Researcher: The target is a DUF19 domain-containing protein from Araneidae, with this sequence: MKFLIVVILLSFGEPFAQSQVCELNPMFFCSFEIEPFLQSPPEDEDSLVHLCGLFVKYFRCMRTFATKCDKSEDYRPYKYIQDARNFVGGLCFEGSFLQQDYLRFAKCYKNAMPEIRPCQEKFDTDHDYYFSPYEVKDPETIEDICKKHRANVGCISEVIRMKCGGEAKHVFLRIVQLSKYLLVTCPKFDEVN

The starting minibinder is: MKIKLPYTYKELREKFKKDFKIVNPGASPEEEERRFKFYLKIYYSFYVTGDPASLFVLSWLGP

The two are predicted to dock like this:
Amino acid sequence: MKFLIVVILLSFGEPFAQSQVCELNPMFFCSFEIEPFLQSPPEDEDSLVHLCGLFVKYFRCMRTFATKCDKSEDYRPYKYIQDARNFVGGLCFEGSFLQQDYLRFAKCYKNAMPEIRPCQEKFDTDHDYYFSPYEVKDPETIEDICKKHRANVGCISEVIRMKCGGEAKHVFLRIVQLSKYLLVTCPKFDEVN
Amino acid sequence: MKIKLPYTYKELREKFKKDFKIVNPGASPEEEERRFKFYLKIYYSFYVTGDPASLFVLSWLGP
Repeated sequence: MKFLIVVILLSFGEPFAQSQVCELNPMFFCSFEIEPFLQSPPEDEDSLVHLCGLFVKYFRCMRTFATKCDKSEDYRPYKYIQDARNFVGGLCFEGSFLQQDYLRFAKCYKNAMPEIRPCQEKFDTDHDYYFSPYEVKDPETIEDICKKHRANVGCISEVIRMKCGGEAKHVFLRIVQLSKYLLVTCPKFDEVN
Repeated sequence: MKIKLPYTYKELREKFKKDFKIVNPGASPEEEERRFKFYLKIYYSFYVTGDPASLFVLSWLGP
């Protein structure tokens, strides 16, 4: 019983002793629980609501690190918390137009994943190792990463159009736009429309 | 524009291994590697190209 209680407290993402938790990397620690649920899009309302709950826990965790730990304010994750809350608040707000639109096609998005995974693999930036510990990323390197992200979105959107229809594609692209994924990773994408 | 990274790749991997063992001590090497790739994408997004607001779309775009 006592050992299970200690393990359970550590496993639920509750901060243990403040000095111990502040030694952890907040991006890793706070995202630990949500990562397994990002392997495919939620296929129904129950799965979406569960994932939305995990997003709330993630943002609370990041806020705790920002306010309770002696961390540099230059740590970039804290700069984007408000934008993430606005997106999650839209999609995760019960009965919102964005939530209703997503749920119309959610099962089809999930069923399309076998055809989407080749897009992910073809345009996977992890293998490009643009993350170099001794290099300052220049605009040309960032632009190459941006091209791959745009190509991935384009590849996935075509699969969605073929499998789920044009409305499902538009909802997908709207969610990508509202998440600011390409705006942050690819600033010039918004200029293209 | 120049982006300064606070940690080297080796330091990131060593820090990740330490943190991961604290959080999930029984994980397989395959699970550790998969989680490291996800962590790198988040880290890269923060310091080079992006932010964590993109986490939902990773369910389509890939871990």

Modeller: Every structure and binding outcome here is a prediction from modelled complexes, not a measurement.

Researcher: The first candidate carries L5I, Y43E and S59V. How does it fare?

Modeller: It comes out ahead in the prediction and becomes the incumbent. Binder residue 5, in the opening loop, moves from target F131 to Y134. Residue 43, in helix 2, releases target F131 but keeps M27. In helix 3, valine meets the same target L38, S40 and P41 as serine did. It may suit that largely nonpolar patch better, though no substitution is tested alone.

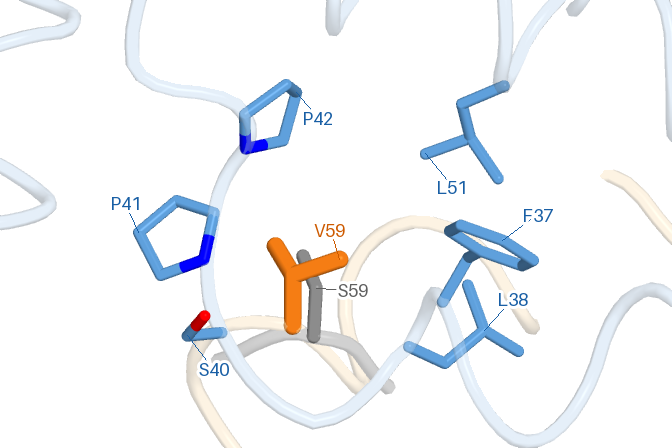
S59V beside target L38, S40 and P41, with the old side chain gray, the new one orange and target residues blue. Only one of the repeated predictions is pictured each time, with dashes for its possible hydrogen bonds; some don't hold up in repeat predictions, and the text doesn't count them.

Researcher: What about F56L on its own?

Modeller: That underperforms in silico, so the incumbent stays. The binder's F56, in helix 3, fills a hydrophobic pocket lined by target residues including L51, F55, F87 and L91. With leucine, the binder cannot be placed reliably. I infer that the pocket needs the size and flat shape of the ring.

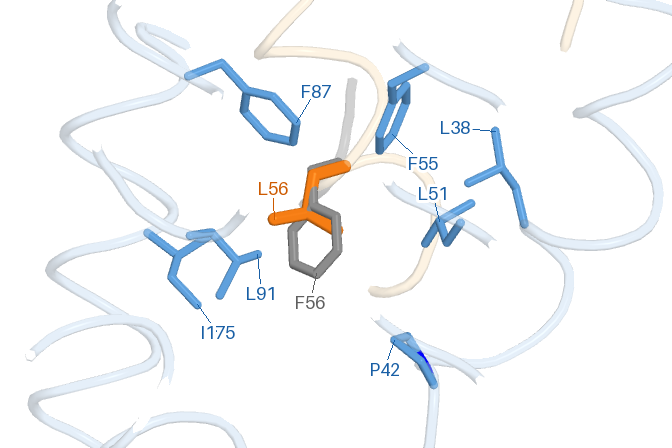
F56L among target L51, F55, F87 and L91.

Researcher: And K2Q, F56Q and V59A?

Modeller: This candidate comes out far behind in the prediction, again without a trustworthy placement. Binder K2 had been hydrogen bonding to the backbone of target N193. Glutamine offers the pocket a polar amide, and alanine leaves less side chain to cover target L38 and P41. Losing F56 is a likely cause, but the others may contribute.

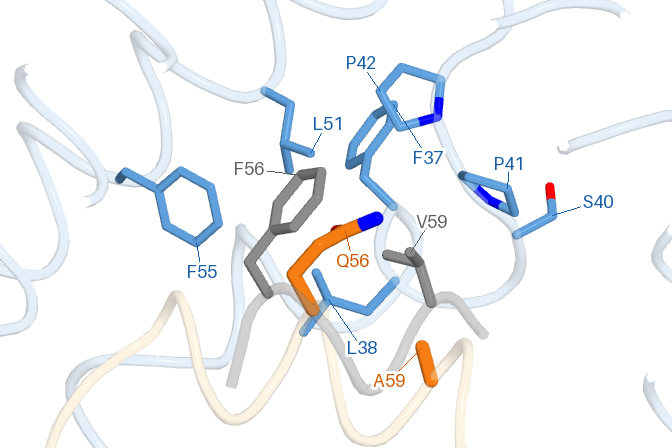
F56Q and V59A near target L38, P41, L51 and F55.

Researcher: What happens with F20V, R34A and E43D?

Modeller: They underperform the incumbent in silico. Binder residue 20, in helix 1, still reaches target F28, but alanine at 34, in helix 2, removes a salt bridge to target E35. D43 trades target M27 for hydrogen bonds to N25 and Y134, while binder Y39 loses its own bond to N25. The new bonds may not repay those losses.

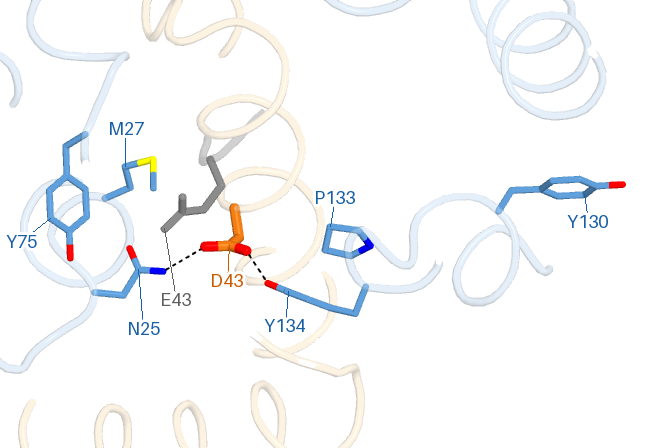
E43D with target N25, M27 and Y134.

Researcher: How about P25A, S45R and S54R?

Modeller: The prediction puts them behind, with the binder repositioned. Its loop residue 25 loses target K2, and R45 only grazes the target. R54, in helix 3, lies along target S179, K180 and Y181 and bonds to the S179 backbone. Meanwhile, binder D19 lets go of target N25 and F28. Perhaps the bulky arginines fit only at a cost elsewhere.

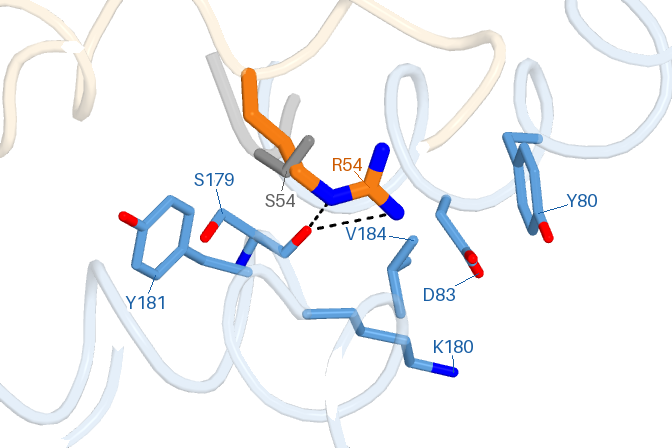
S54R beside target S179, K180 and Y181.

Researcher: What do R35F, D51S and G62S do?

Modeller: They outperform the incumbent in silico and are carried forward. The binder settles differently, and residue 35, in helix 2, gives up its salt bridge to target E35 while gaining contact with the F28 ring. In the loop before helix 3, D51 hardly engaged the target, whereas S51 bonds to the backbone of target S179. S62, like the glycine, only brushes target Q120. The aromatic contact and the new bond are both plausible contributors.

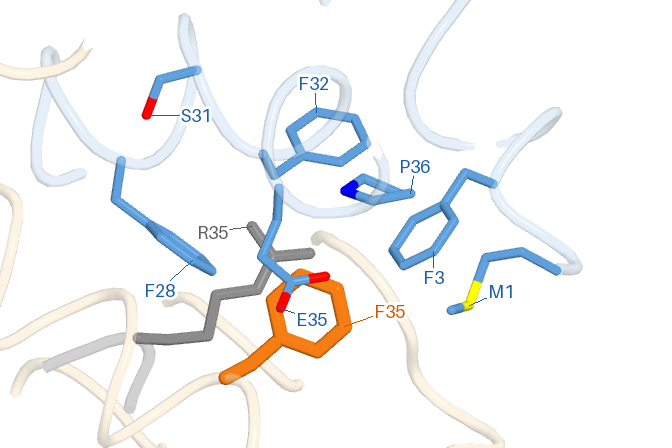
R35F near target F28, F32 and E35.

Researcher: Next, K15R, N24L and I42V?

Modeller: These come out ahead in the prediction, giving a new incumbent. Binder residue 15, in helix 1, exchanges a bond to the backbone of target E23 for contact with N25. L24, in a loop, finds no lasting partner. Residue 42 keeps target M27 and swaps F28 for S31, while binder Y39 and E43 also gain M27. The smaller valine may let helix 2 sit more snugly.

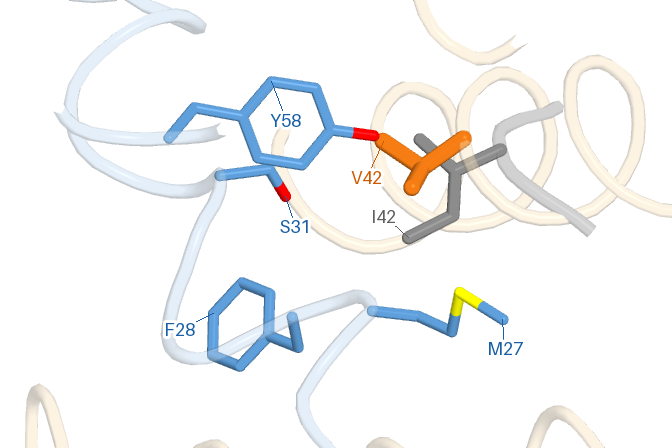
I42V with target M27, F28 and S31.

Researcher: And M1F, I3R and K4R, in the binder's opening loop?

Modeller: In silico they underperform, and the binder moves. Its I3 had rested against target I142, V184 and T185, whereas arginine hydrogen bonds to Y75 and Y134. Residue 1 makes only glancing contacts before and after, and residue 4 has no stable partner either way. Giving up a mostly nonpolar site may be the cost.

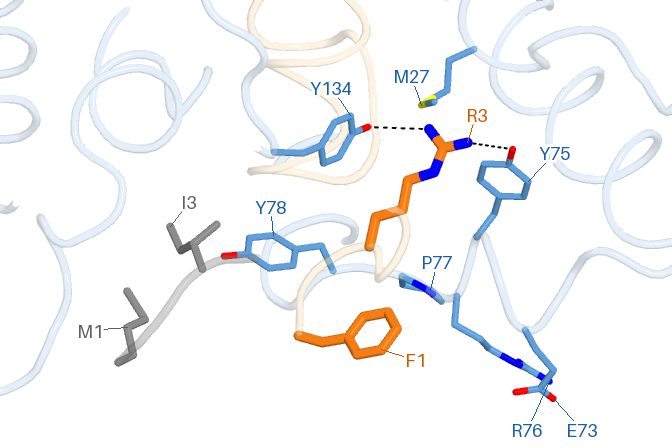
I3R and M1F near target Y75, P77 and Y134, with the old binder laid onto the new pose.

Researcher: What about F38W, F46Y and F56Y?

Modeller: That candidate lands far behind in the prediction. In binder helix 2, W38 widens its contacts and bonds to target S31, while Y46 loses target Y58 and M62. Y56 stays in the pocket but no longer reaches target P42 or L48. Burying hydroxyls among nonpolar side chains is often costly, which could apply to either tyrosine.

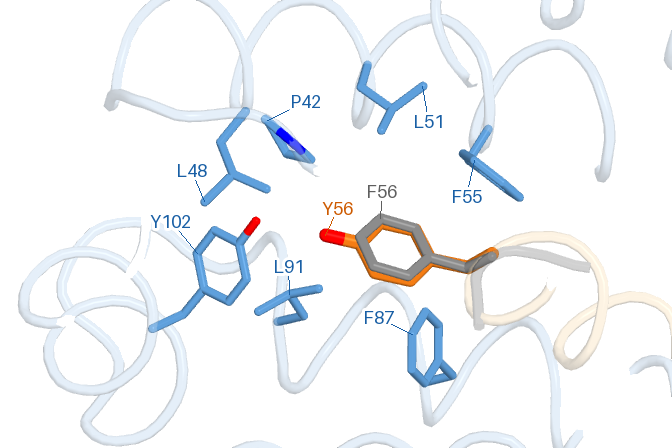
F56Y among target P42, L48, F55 and F87.

Researcher: How do V23T, Y44T and V59T compare?

Modeller: They underperform in silico, with a shifted binder. Its T23, in helix 1, keeps target F28 and F32 and adds F29. T44, in helix 2, loses the tyrosine's hydrogen bond to target H149 and scarcely reaches Y129. T59 holds target L38 but drops S40 and P41. Threonine may be too short at 44 and too polar at 59.

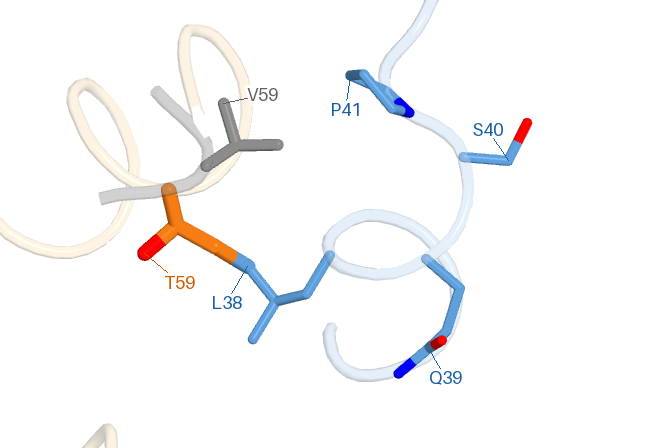
V59T beside target L38, S40 and P41.

Researcher: And I3F, R15N and V48T?

Modeller: They come out behind in the prediction. Like arginine earlier, binder F3 leaves target I142, V184 and T185 for Y134. N15 loses target N25, while T48, at the end of helix 2, firms up contact with target T185. Position 3 may prefer a compact branched side chain, though it never changes alone.

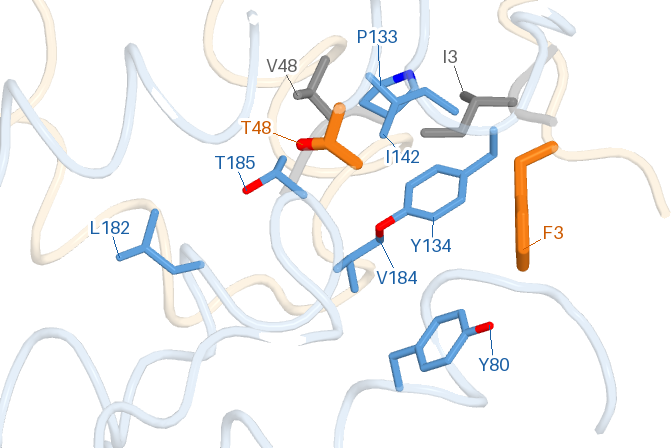
I3F and V48T near target Y134, I142, V184 and T185.

Researcher: What does G50R do by itself?

Modeller: It outperforms the incumbent in silico and replaces it. Glycine, in the binder loop before helix 3, only skimmed the target. Arginine lies against target Y80 and V184, and binder P52 gains target I81, although binder T49 loses backbone bonds to target L183 and V184. No salt bridge appears, so the benefit probably comes from the long side chain covering that surface.

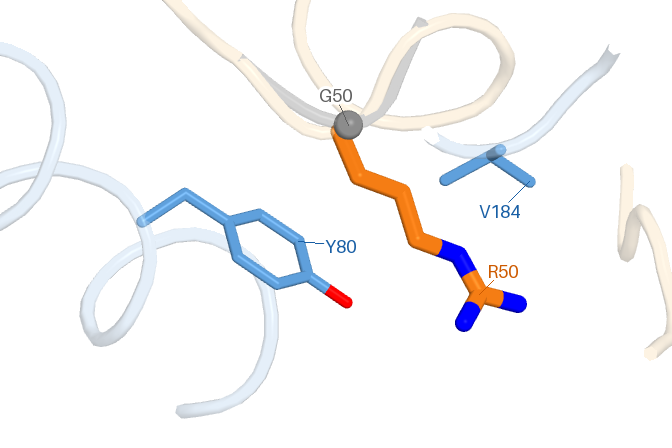
G50R with target Y80 and V184.

Researcher: How about Y44R, T49Y and W60F?

Modeller: They come out about level in the prediction, so the incumbent stays. Binder R44 forfeits the bond to target H149 but forms a salt bridge with D126. Y49 keeps target Y181 and adds H149 and T185. F60, in helix 3, retains target P41, Y109 and F172 but misses Y102 and I175. Gains and losses may cancel.

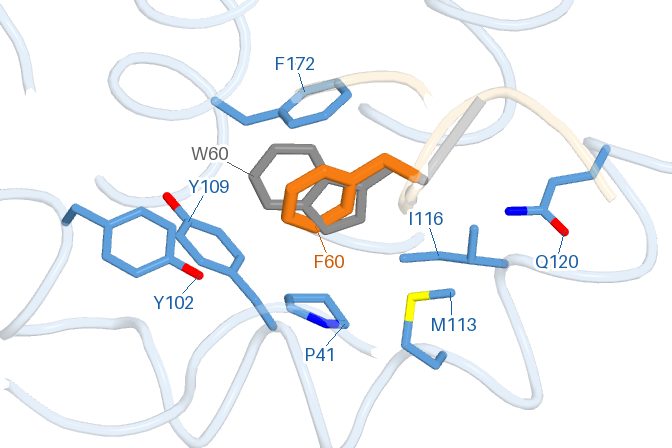
W60F among target P41, Y102, Y109 and F172.

Researcher: And F35Y, Y39V and T49S?

Modeller: In silico they roughly match the incumbent and are not kept. Binder Y35 meets the same target F28, F32 and E35 as phenylalanine. V39 keeps target F28 but loses M27 and the bond to N25, while S49 adds a bond to the backbone of target Y181. These positions seem tolerant, unless the effects offset each other.

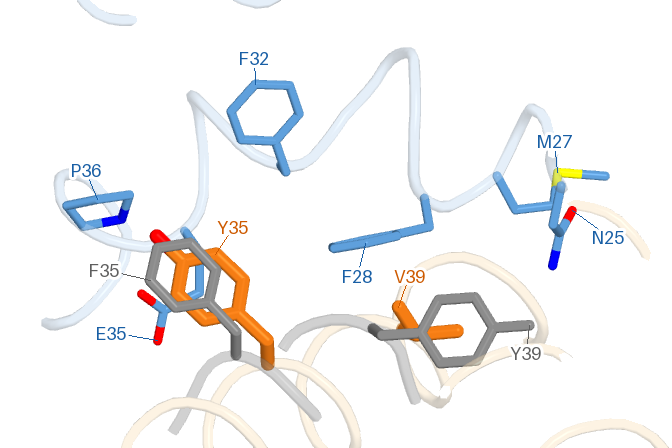
F35Y and Y39V near target N25, F28, F32 and E35.

Researcher: What about L40M, L55V and L61I?

Modeller: They underperform by a wide margin in silico. Binder M40, in helix 2, gains target F131. In helix 3, V55 keeps target F55 but trades L38 for Y58. I61 keeps target Y181 and the backbone bond to N152, yet loses V153 and I156. Both new helix 3 residues branch close to the backbone, which may hinder their fit and weaken the helix.

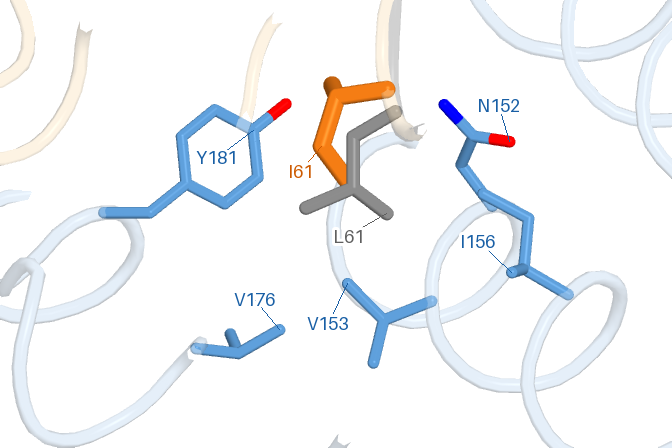
L61I with target N152, V153, I156 and Y181.

Researcher: Which design is best overall?

Modeller: The G50R candidate, which comes out far ahead of the start in the prediction and has a confidently modelled interface. It carries L5I, K15R, N24L, R35F, I42V, Y43E, G50R, D51S, S59V and G62S.

Its sequence is: MKIKIPYTYKELRERFKKDFKIVLPGASPEEEERFFKFYLKVEYSFYVTRSPASLFVLVWLSP

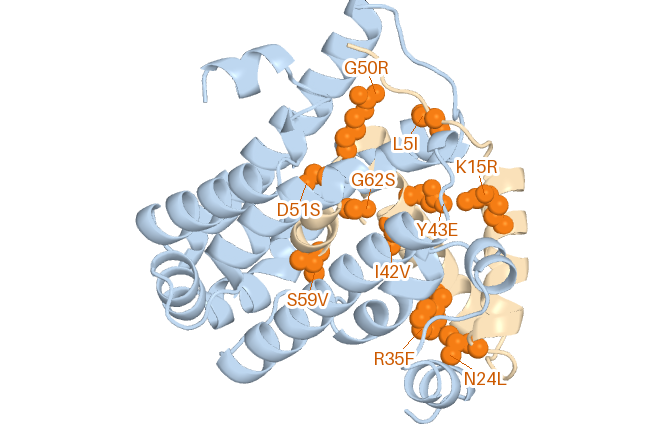
The final complex, with the target pale blue, the binder pale orange and side chains that differ from the start as orange spheres.

Researcher: So what does this target want from a binder?

Modeller: The predictions favor a hydrophobic helix 3 with phenylalanine at 56, in the target pocket of L51, F55, F87 and L91. Around it, they favor leucines at binder 55 and 61, valine at 59 and an aromatic ring at 60. In the preceding loop, they favor arginine at 50, against target Y80 and V184, and serine at 51, by the S179 backbone.

Along helix 2, they favor aromatics at binder 35 and 46, valine at 42, arginine at 34 for target E35, and a long side chain capable of polar bonds at 44. The opening loop does best with isoleucine at 3.

They disfavor leucine, glutamine or tyrosine at binder 56, threonine or alanine at 59, larger residues at 3, and swapping the helix 3 leucines for valine and isoleucine. Only F56L and G50R are tested singly, so the other preferences are more tentative.